The target is bacterial cytochrome c.

Target sequence: MKNKPLKLTARSVAFGITVILTVFSNSSWAEKDNRVAVVLDDENRAFVLHEMRQNVSGLQQAITALSKDDMKGVASALRPLGMQSMASVPPTLMSSVPGGFMQIGMPNHLAFDKIADAAEKGASTKDILSSLGMAMNRCVACHAAYRIESK

Starting minibinder sequence: MLTIEEKIESIFNPLDIELKSFKEKKLKDKNKLEMELRVKIPFGLLYDYDVDVYYRDNKVVDIDISGDDNEDAEDYILYVIEFIFVHIINQ

Modelled complex:
């Protein structure tokens, strides 16, 4: 009787499945900001940034008033965004900004007054929303083109 | 001391508004500025306007704009003229 011992040589090749799942790093490169810098002193910068906060607040209040069919509330929300703000503009602002910045932004002061007028005259909610959307296109365009920087 | 014309041009020039002509008139109970303006928009677009400003006691009474059909450029001109009278001419 002869028993032959069997020699088994096992080669374990572990394929590293783990490598594939760790390659999905969300490395987002910060996109280069190609917007035109508007360099302002403290007074002009504070005014512009305050105006941006007032725009968000006034638009929010106008939309809330529209949801209640409150056209007096619409007008009251928008008037501060209109030509009423002129008294607060620093005397040096117009010499501190490029013309393109003003050409986009300044028509909105007139537009908000026109929308407030339309609301007082009984314009429909649909017409007011359309006019606000058109005015806000200028906000989108300006925020795509310009950034505010400290002097 | 700057003249009214010089004050207006000092604000217009950096804002891409060319003052092509300027005339002052005194009316019975108010003053009038007669201006020809050119607004330069990006990509070399030019818009031309005749602008009459009526004022009393250094305050705008009325502004008449005629010329090229561009509501945004007209509203821009209106805003800049009001700024000049509120903050520059009134000192």
């Amino acid at each position: 009787m002869k028993n032959k011992p069997l020699k088994l040589t096992a080669r374990s090749v572990a394929f590293g499945i783990t490598v594939i799942l760790t390659v999905f790093s969300n490395s987002s490169w910060a996109e280069k900001d190609n917007r035109v810098a508007v360099v302002l002193d403290d007074e002009n910068r504070a005014f512009v940034l305050h105006e941006m906060r007032q725009n968000v607040s006034g638009l929010q209040q106008a939309i809330t008033a529209l949801s209640k069919d409150d056209m007096k509330g619409v007008a009251s929300a928008l008037r501060p965004l209109g030509m009423q703000s002129m008294a607060s503009v620093p005397p040096t602002l117009m010499s501190s900004v490029p013309g393109g910045f003003m050409q986009i932004g300044m028509p909105n002061h007139l537009a908000f007054d026109k929308i407030a007028d339309a609301a007082e005259k009984g314009a429909s909610t649909k017409d007011i929303l359309s006019s606000l959307g058109m005015a806000m296109n200028r906000c989108v365009a300006c925020h795509a083109a310009y950034r505010i920087e400290s002097k | 001391m700057l003249t009214i014309e010089e004050k207006i041009e000092s604000i217009f020039n950096p804002l891409d508004i060319e003052l092509k002509s300027f005339k002052e008139k005194k009316l019975k109970d108010k003053n009038k500025l007669e201006m020809e303006l050119r607004v330069k928009i990006p990509f070399g677009l030019l818009y031309d306007y005749d602008v009459d400003v009526y004022y009393r006691d250094n305050k705008v009474v009325d502004i008449d704009i005629s010329g090229d059909d561009n509501e945004d450029a007209e509203d821009y001109i209106l805003y800049v003229i009001e700024f000049i009278f509120v903050h520059i001419i009134n000192q």

All structures and changes in binding described here come from computation, not from measurement.

Q: What happens with F83Y, in the binder's second helix?

A: The variant is a poorer predicted binder than the starting design, which remains the parent. Binder Phe83 sits among the target's Met86, Val89, Pro91 and Met94. Tyrosine keeps these neighbours and adds hydrogen bonds to the backbone of target Pro90 and Pro91, which may not repay the cost of burying a hydroxyl in such nonpolar surroundings.

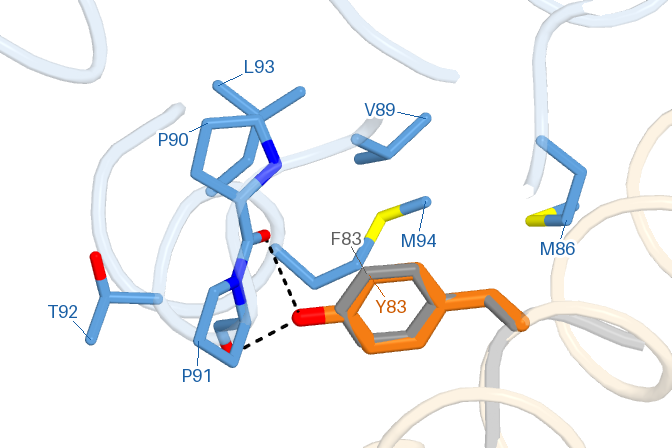
F83Y, with the old side chain gray, the new one orange, and target residues including Met86, Pro90, Pro91 and Met94 blue. Each close-up shows one of several predicted models, with close polar atoms joined by dashes; the text goes by what most predictions agree on, which may be fewer bonds.

Q: How does Y76F, earlier in the same helix, fare?

A: It comes out ahead in the prediction and becomes the parent. Binder Tyr76 lies against target Met102 and Gln103, and phenylalanine reaches target Met106 as well. A ring without a polar tip may suit these methionines better.

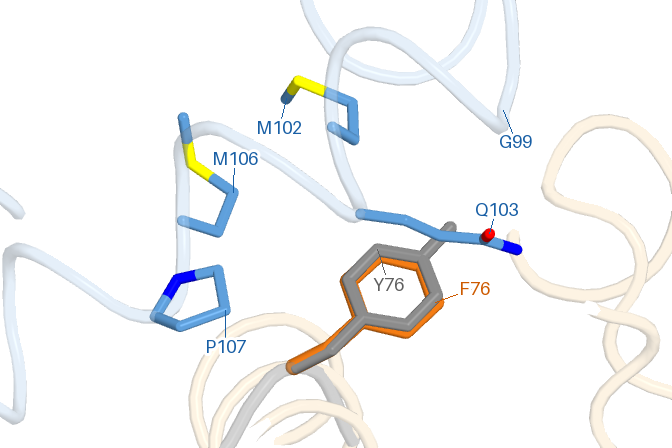
Y76F beside target Met102, Gln103 and Met106.

Q: What does V39I/F76A/E82I/F83N do?

A: It ranks far lower and is dropped. In the parent, binder Val39 on the second strand grazes target Gln103, binder Glu82 meets target Met83, and both phenylalanines cover nonpolar surface. The variant cannot be placed reliably on the target. Losing the rings is a plausible cause, but this variant does not separate the four replacements.

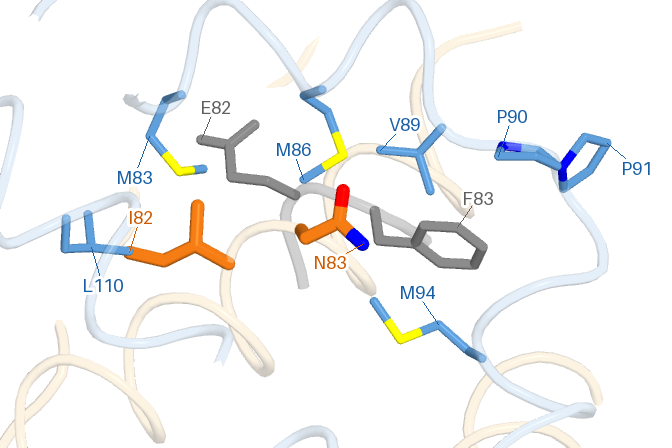
F83N and E82I, laid onto the parent's pose, near target Met83, Met86 and Met94.

Q: What about F83S alone?

A: The modelled interaction gets much weaker, so binder Phe83 stays. No dependable bound arrangement emerges. Serine is probably too small and polar to fill the space between target Met86, Val89, Pro91 and Met94.

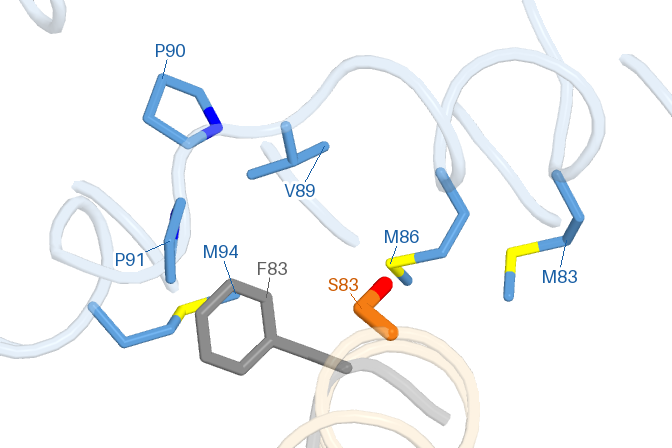
F83S, laid onto the parent's pose, among target Met86, Val89, Pro91 and Met94.

Q: What follows from P42E, in the loop after the binder's second strand?

A: It is expected to reduce affinity and is not kept. Proline and glutamate both only brush target Gln103, so the contacts do not explain the result. Proline's rigidity may help hold the loop in shape.

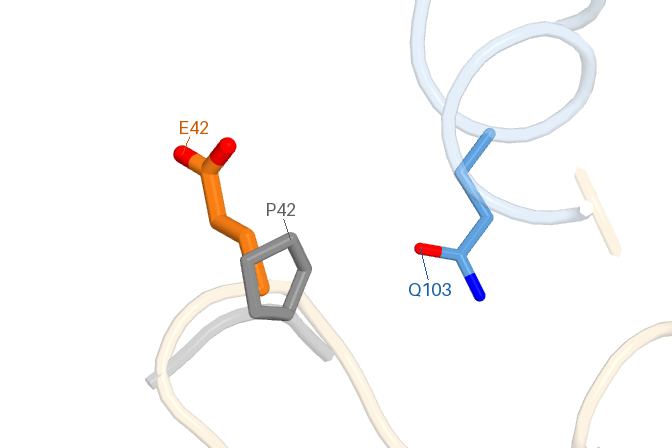
P42E near target Gln103.

Q: How does F83I compare with the parent?

A: It comes out far behind in the prediction and is discarded, with no trustworthy model of its complex. Isoleucine is nonpolar but shorter and branched, which suggests that the patch around target Val89 and Met94 needs phenylalanine's reach and flat shape as well as its hydrophobicity.

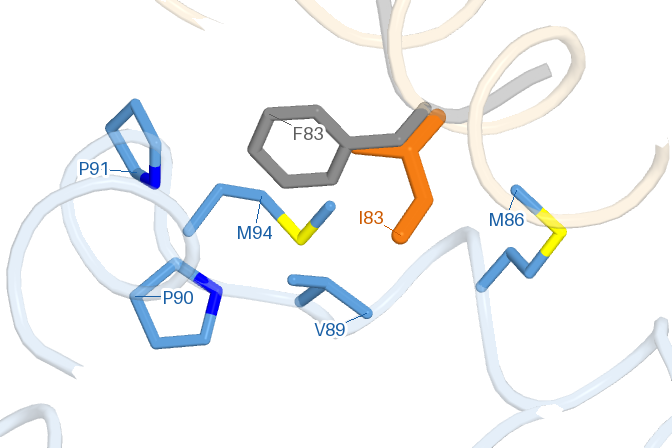
F83I with target Met86, Val89, Pro91 and Met94.

Q: What is the effect of D75E, in the second helix?

A: The variant is a much poorer predicted binder, and the parent stands. Binder Asp75 rests against target Pro107 and Leu110 and forms a salt bridge with target Lys114. Glutamate retains all this and also pairs with target Arg138, so the contacts do not account for the loss. The longer, more flexible side chain may be costlier to hold in place.

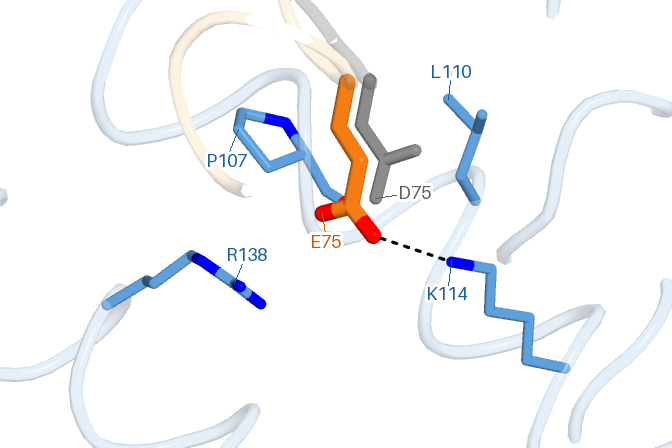
D75E with target Pro107, Leu110, Lys114 and Arg138.

Q: Where does F76T rank?

A: It ranks higher and becomes the new parent. Binder Phe76 contacts target Met102, Gln103 and Met106, whereas threonine keeps only Gln103, and binder Leu15 also loses touch with target Met94. These losses leave the gain unexplained, but position 76 evidently does not require a ring.

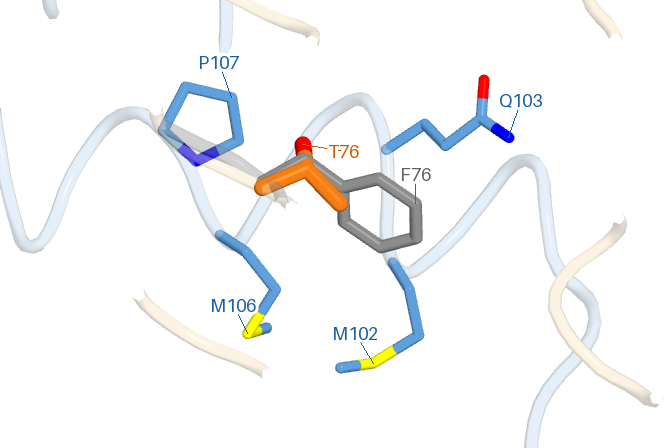
F76T beside target Met102, Gln103 and Met106.

Q: What does I41T, on the second strand, do?

A: Predicted binding is about the same, and the parent keeps Ile41. Both side chains make only glancing contact with target Gln103, which may be why a smaller, more polar residue matters little here.

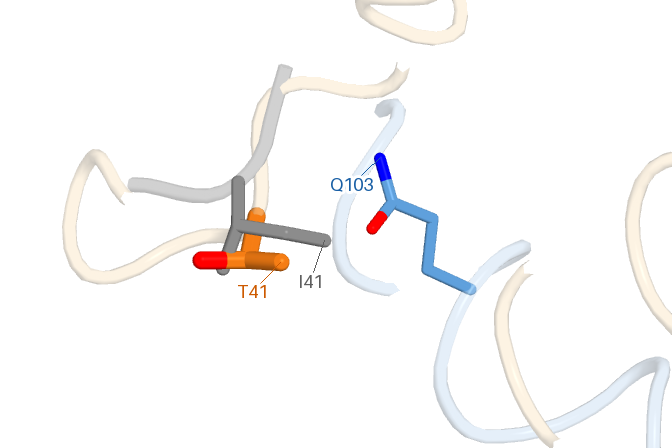
I41T near target Gln103.

Q: How does D75G/L78A/F83L/V86E, all in the second helix, turn out?

A: It falls far behind in the prediction and is set aside. Its placement is uncertain, so only the old contacts are known. Binder Asp75 pairs with target Lys114, binder Leu78 skims target Leu110, and binder Phe83 and Val86 both lean on target Met86. Glycine may also loosen the helix, but no single replacement can be blamed from this variant.

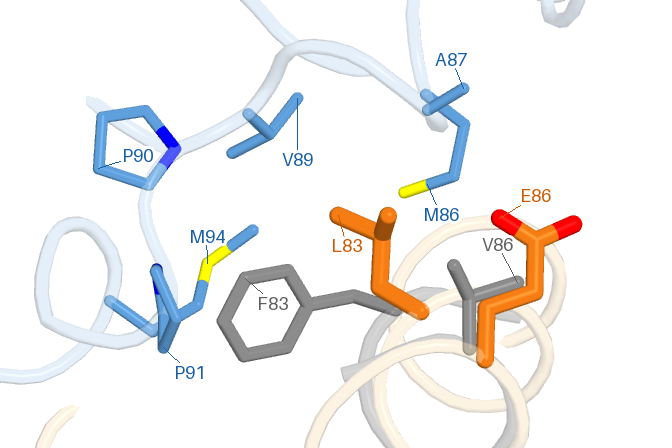
F83L and V86E, laid onto the parent's pose, near target Met86, Ala87, Val89 and Met94.

Q: And E82M, in the same helix?

A: The modelled interaction gets weaker, so binder Glu82 remains. Either side chain lies against target Met83, and the contacts offer no explanation. A nonpolar neighbour on the target does not guarantee that a nonpolar replacement helps.

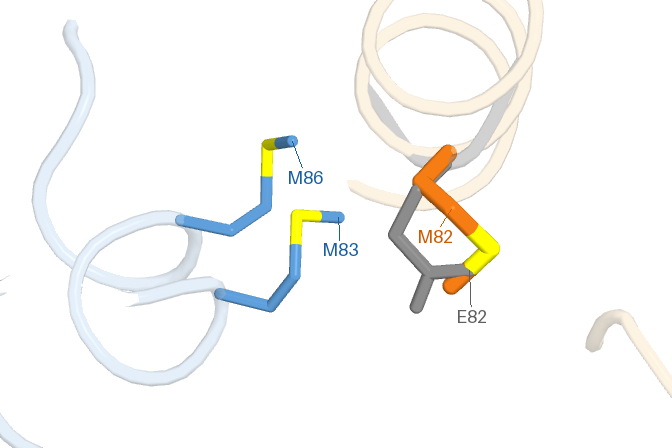
E82M with target Met83 and Met86.

Q: What does F83L do by itself?

A: It is expected to reduce affinity sharply and is not carried forward. Once more, no convincing complex is found. Leucine presumably cannot reproduce the ring's fit against target Met86, Val89, Pro91 and Met94. This replacement could be enough to sink the earlier combination containing it, though its companions there may also do harm.

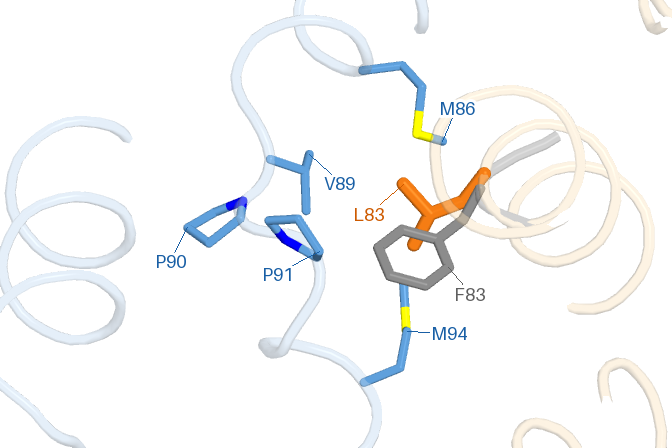
F83L, laid onto the parent's pose, among target Met86, Val89, Pro91 and Met94.

Q: How does K40R, on the second strand, fare?

A: It ranks lower, leaving the parent unchanged. Binder Lys40 hardly meets target Gln103, while Arg40 makes a backbone hydrogen bond to it. The charge is the same, and the added bond does not explain the decline.

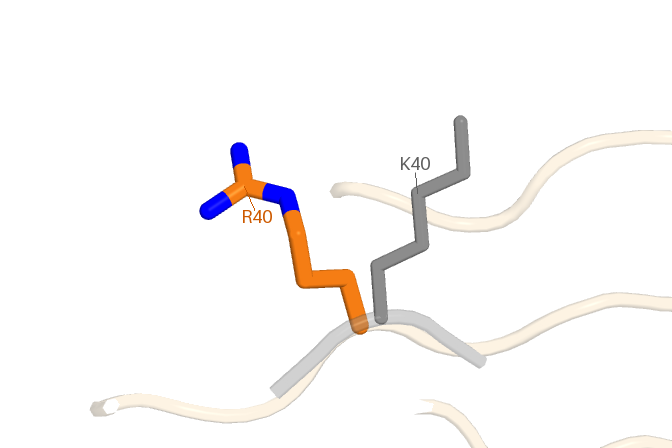
K40R, with no target residue near enough to be drawn.

Q: What happens with V86K, late in the second helix?

A: This is a far poorer predicted binder, and binder Val86 is retained. Lysine still touches target Met86, as valine does, but neighbouring binder His87 loses its contacts with target Ala87 and Val89, including its hydrogen bond to the Val89 backbone. A long, charged side chain seems to unsettle this nonpolar end of the interface.

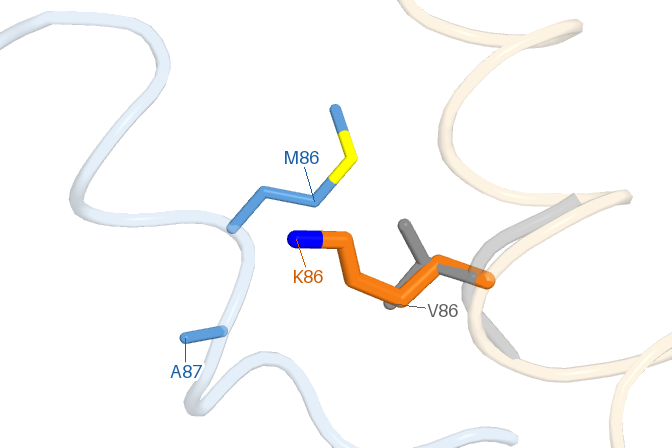
V86K beside target Met86 and Ala87.

Q: What about D72Y, near the other end of that helix?

A: The modelled interaction becomes much weaker, and the variant is dropped. Binder Asp72 contacts target Pro107 and forms a salt bridge with target Arg138, whereas tyrosine merely lies against the arginine. Binder Val80 gains contact with target Met106, but binder Thr76 and His87 part from target Gln103 and Ala87, respectively. The missing charge pair is a likely cause, perhaps with a shift of the helix.

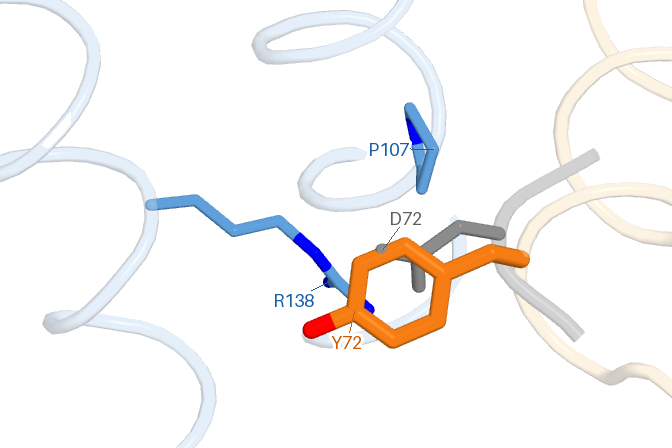
D72Y with target Pro107 and Arg138.

Q: What does K40R/I41T/A73L/T76F do?

A: It is expected to enhance affinity, and all four replacements are kept. In the second helix, binder Ala73 has no steady partner, while Leu73 reaches target Gln103. Binder Phe76 keeps threonine's contact with that glutamine and adds target Met102. Binder Arg40 gains a backbone hydrogen bond to target Gln103 as binder Leu15 loses its own, and binder Thr41 stays peripheral. Binder Pro14, Leu15 and Pro42 also settle against target Ser95, Met94 and Gly100, respectively.

Alone, K40R ranks lower and I41T is neutral, while T76F undoes an earlier gain. A73L is never tested alone, so the benefit may come from the leucine or from how the replacements fit together.

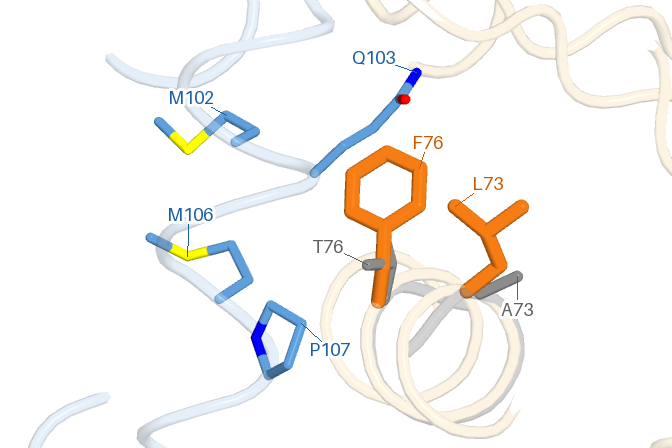
T76F and A73L beside target Met102, Gln103, Met106 and Pro107.

Q: Which design is best overall?

A: The one carrying K40R/I41T/A73L/Y76F relative to the start, which it far outranks in the prediction.

Its sequence: MLTIEEKIESIFNPLDIELKSFKEKKLKDKNKLEMELRVRTPFGLLYDYDVDVYYRDNKVVDIDISGDDNEDLEDFILYVIEFIFVHIINQ

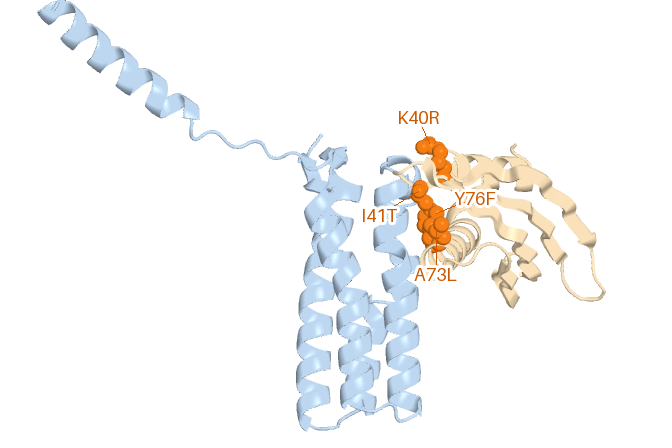
The whole final complex, with the target pale blue, the binder pale orange and side chains that differ from the start as orange spheres.

Q: What does this target want from a binder?

A: The predictions favor a helix that lays aromatic and nonpolar side chains on the target's methionine-rich surface. Binder position 83 calls for phenylalanine: tyrosine ranks lower, and serine, isoleucine and leucine far lower. Binder Tyr79, never varied, spans target Met83, Met86, Met94, Met106, His109 and Leu110. Nearby, valine is favored over lysine at binder position 86, beside binder His87 and its hydrogen bonds to the target backbone.

At the helix's other end, the predictions favor short acidic side chains, with binder Asp72 facing target Arg138 and binder Asp75 joining binder Glu71 at target Lys114. Around target Gln103 there is more freedom. Binder position 76 accepts threonine or phenylalanine, the latter doing best alongside binder Arg40, Thr41 and Leu73. The predictions argue against removing the charge of binder Asp72, lengthening binder Asp75, or making P42E or E82M, and added hydrogen bonds or salt bridges do not by themselves give a better predicted binder.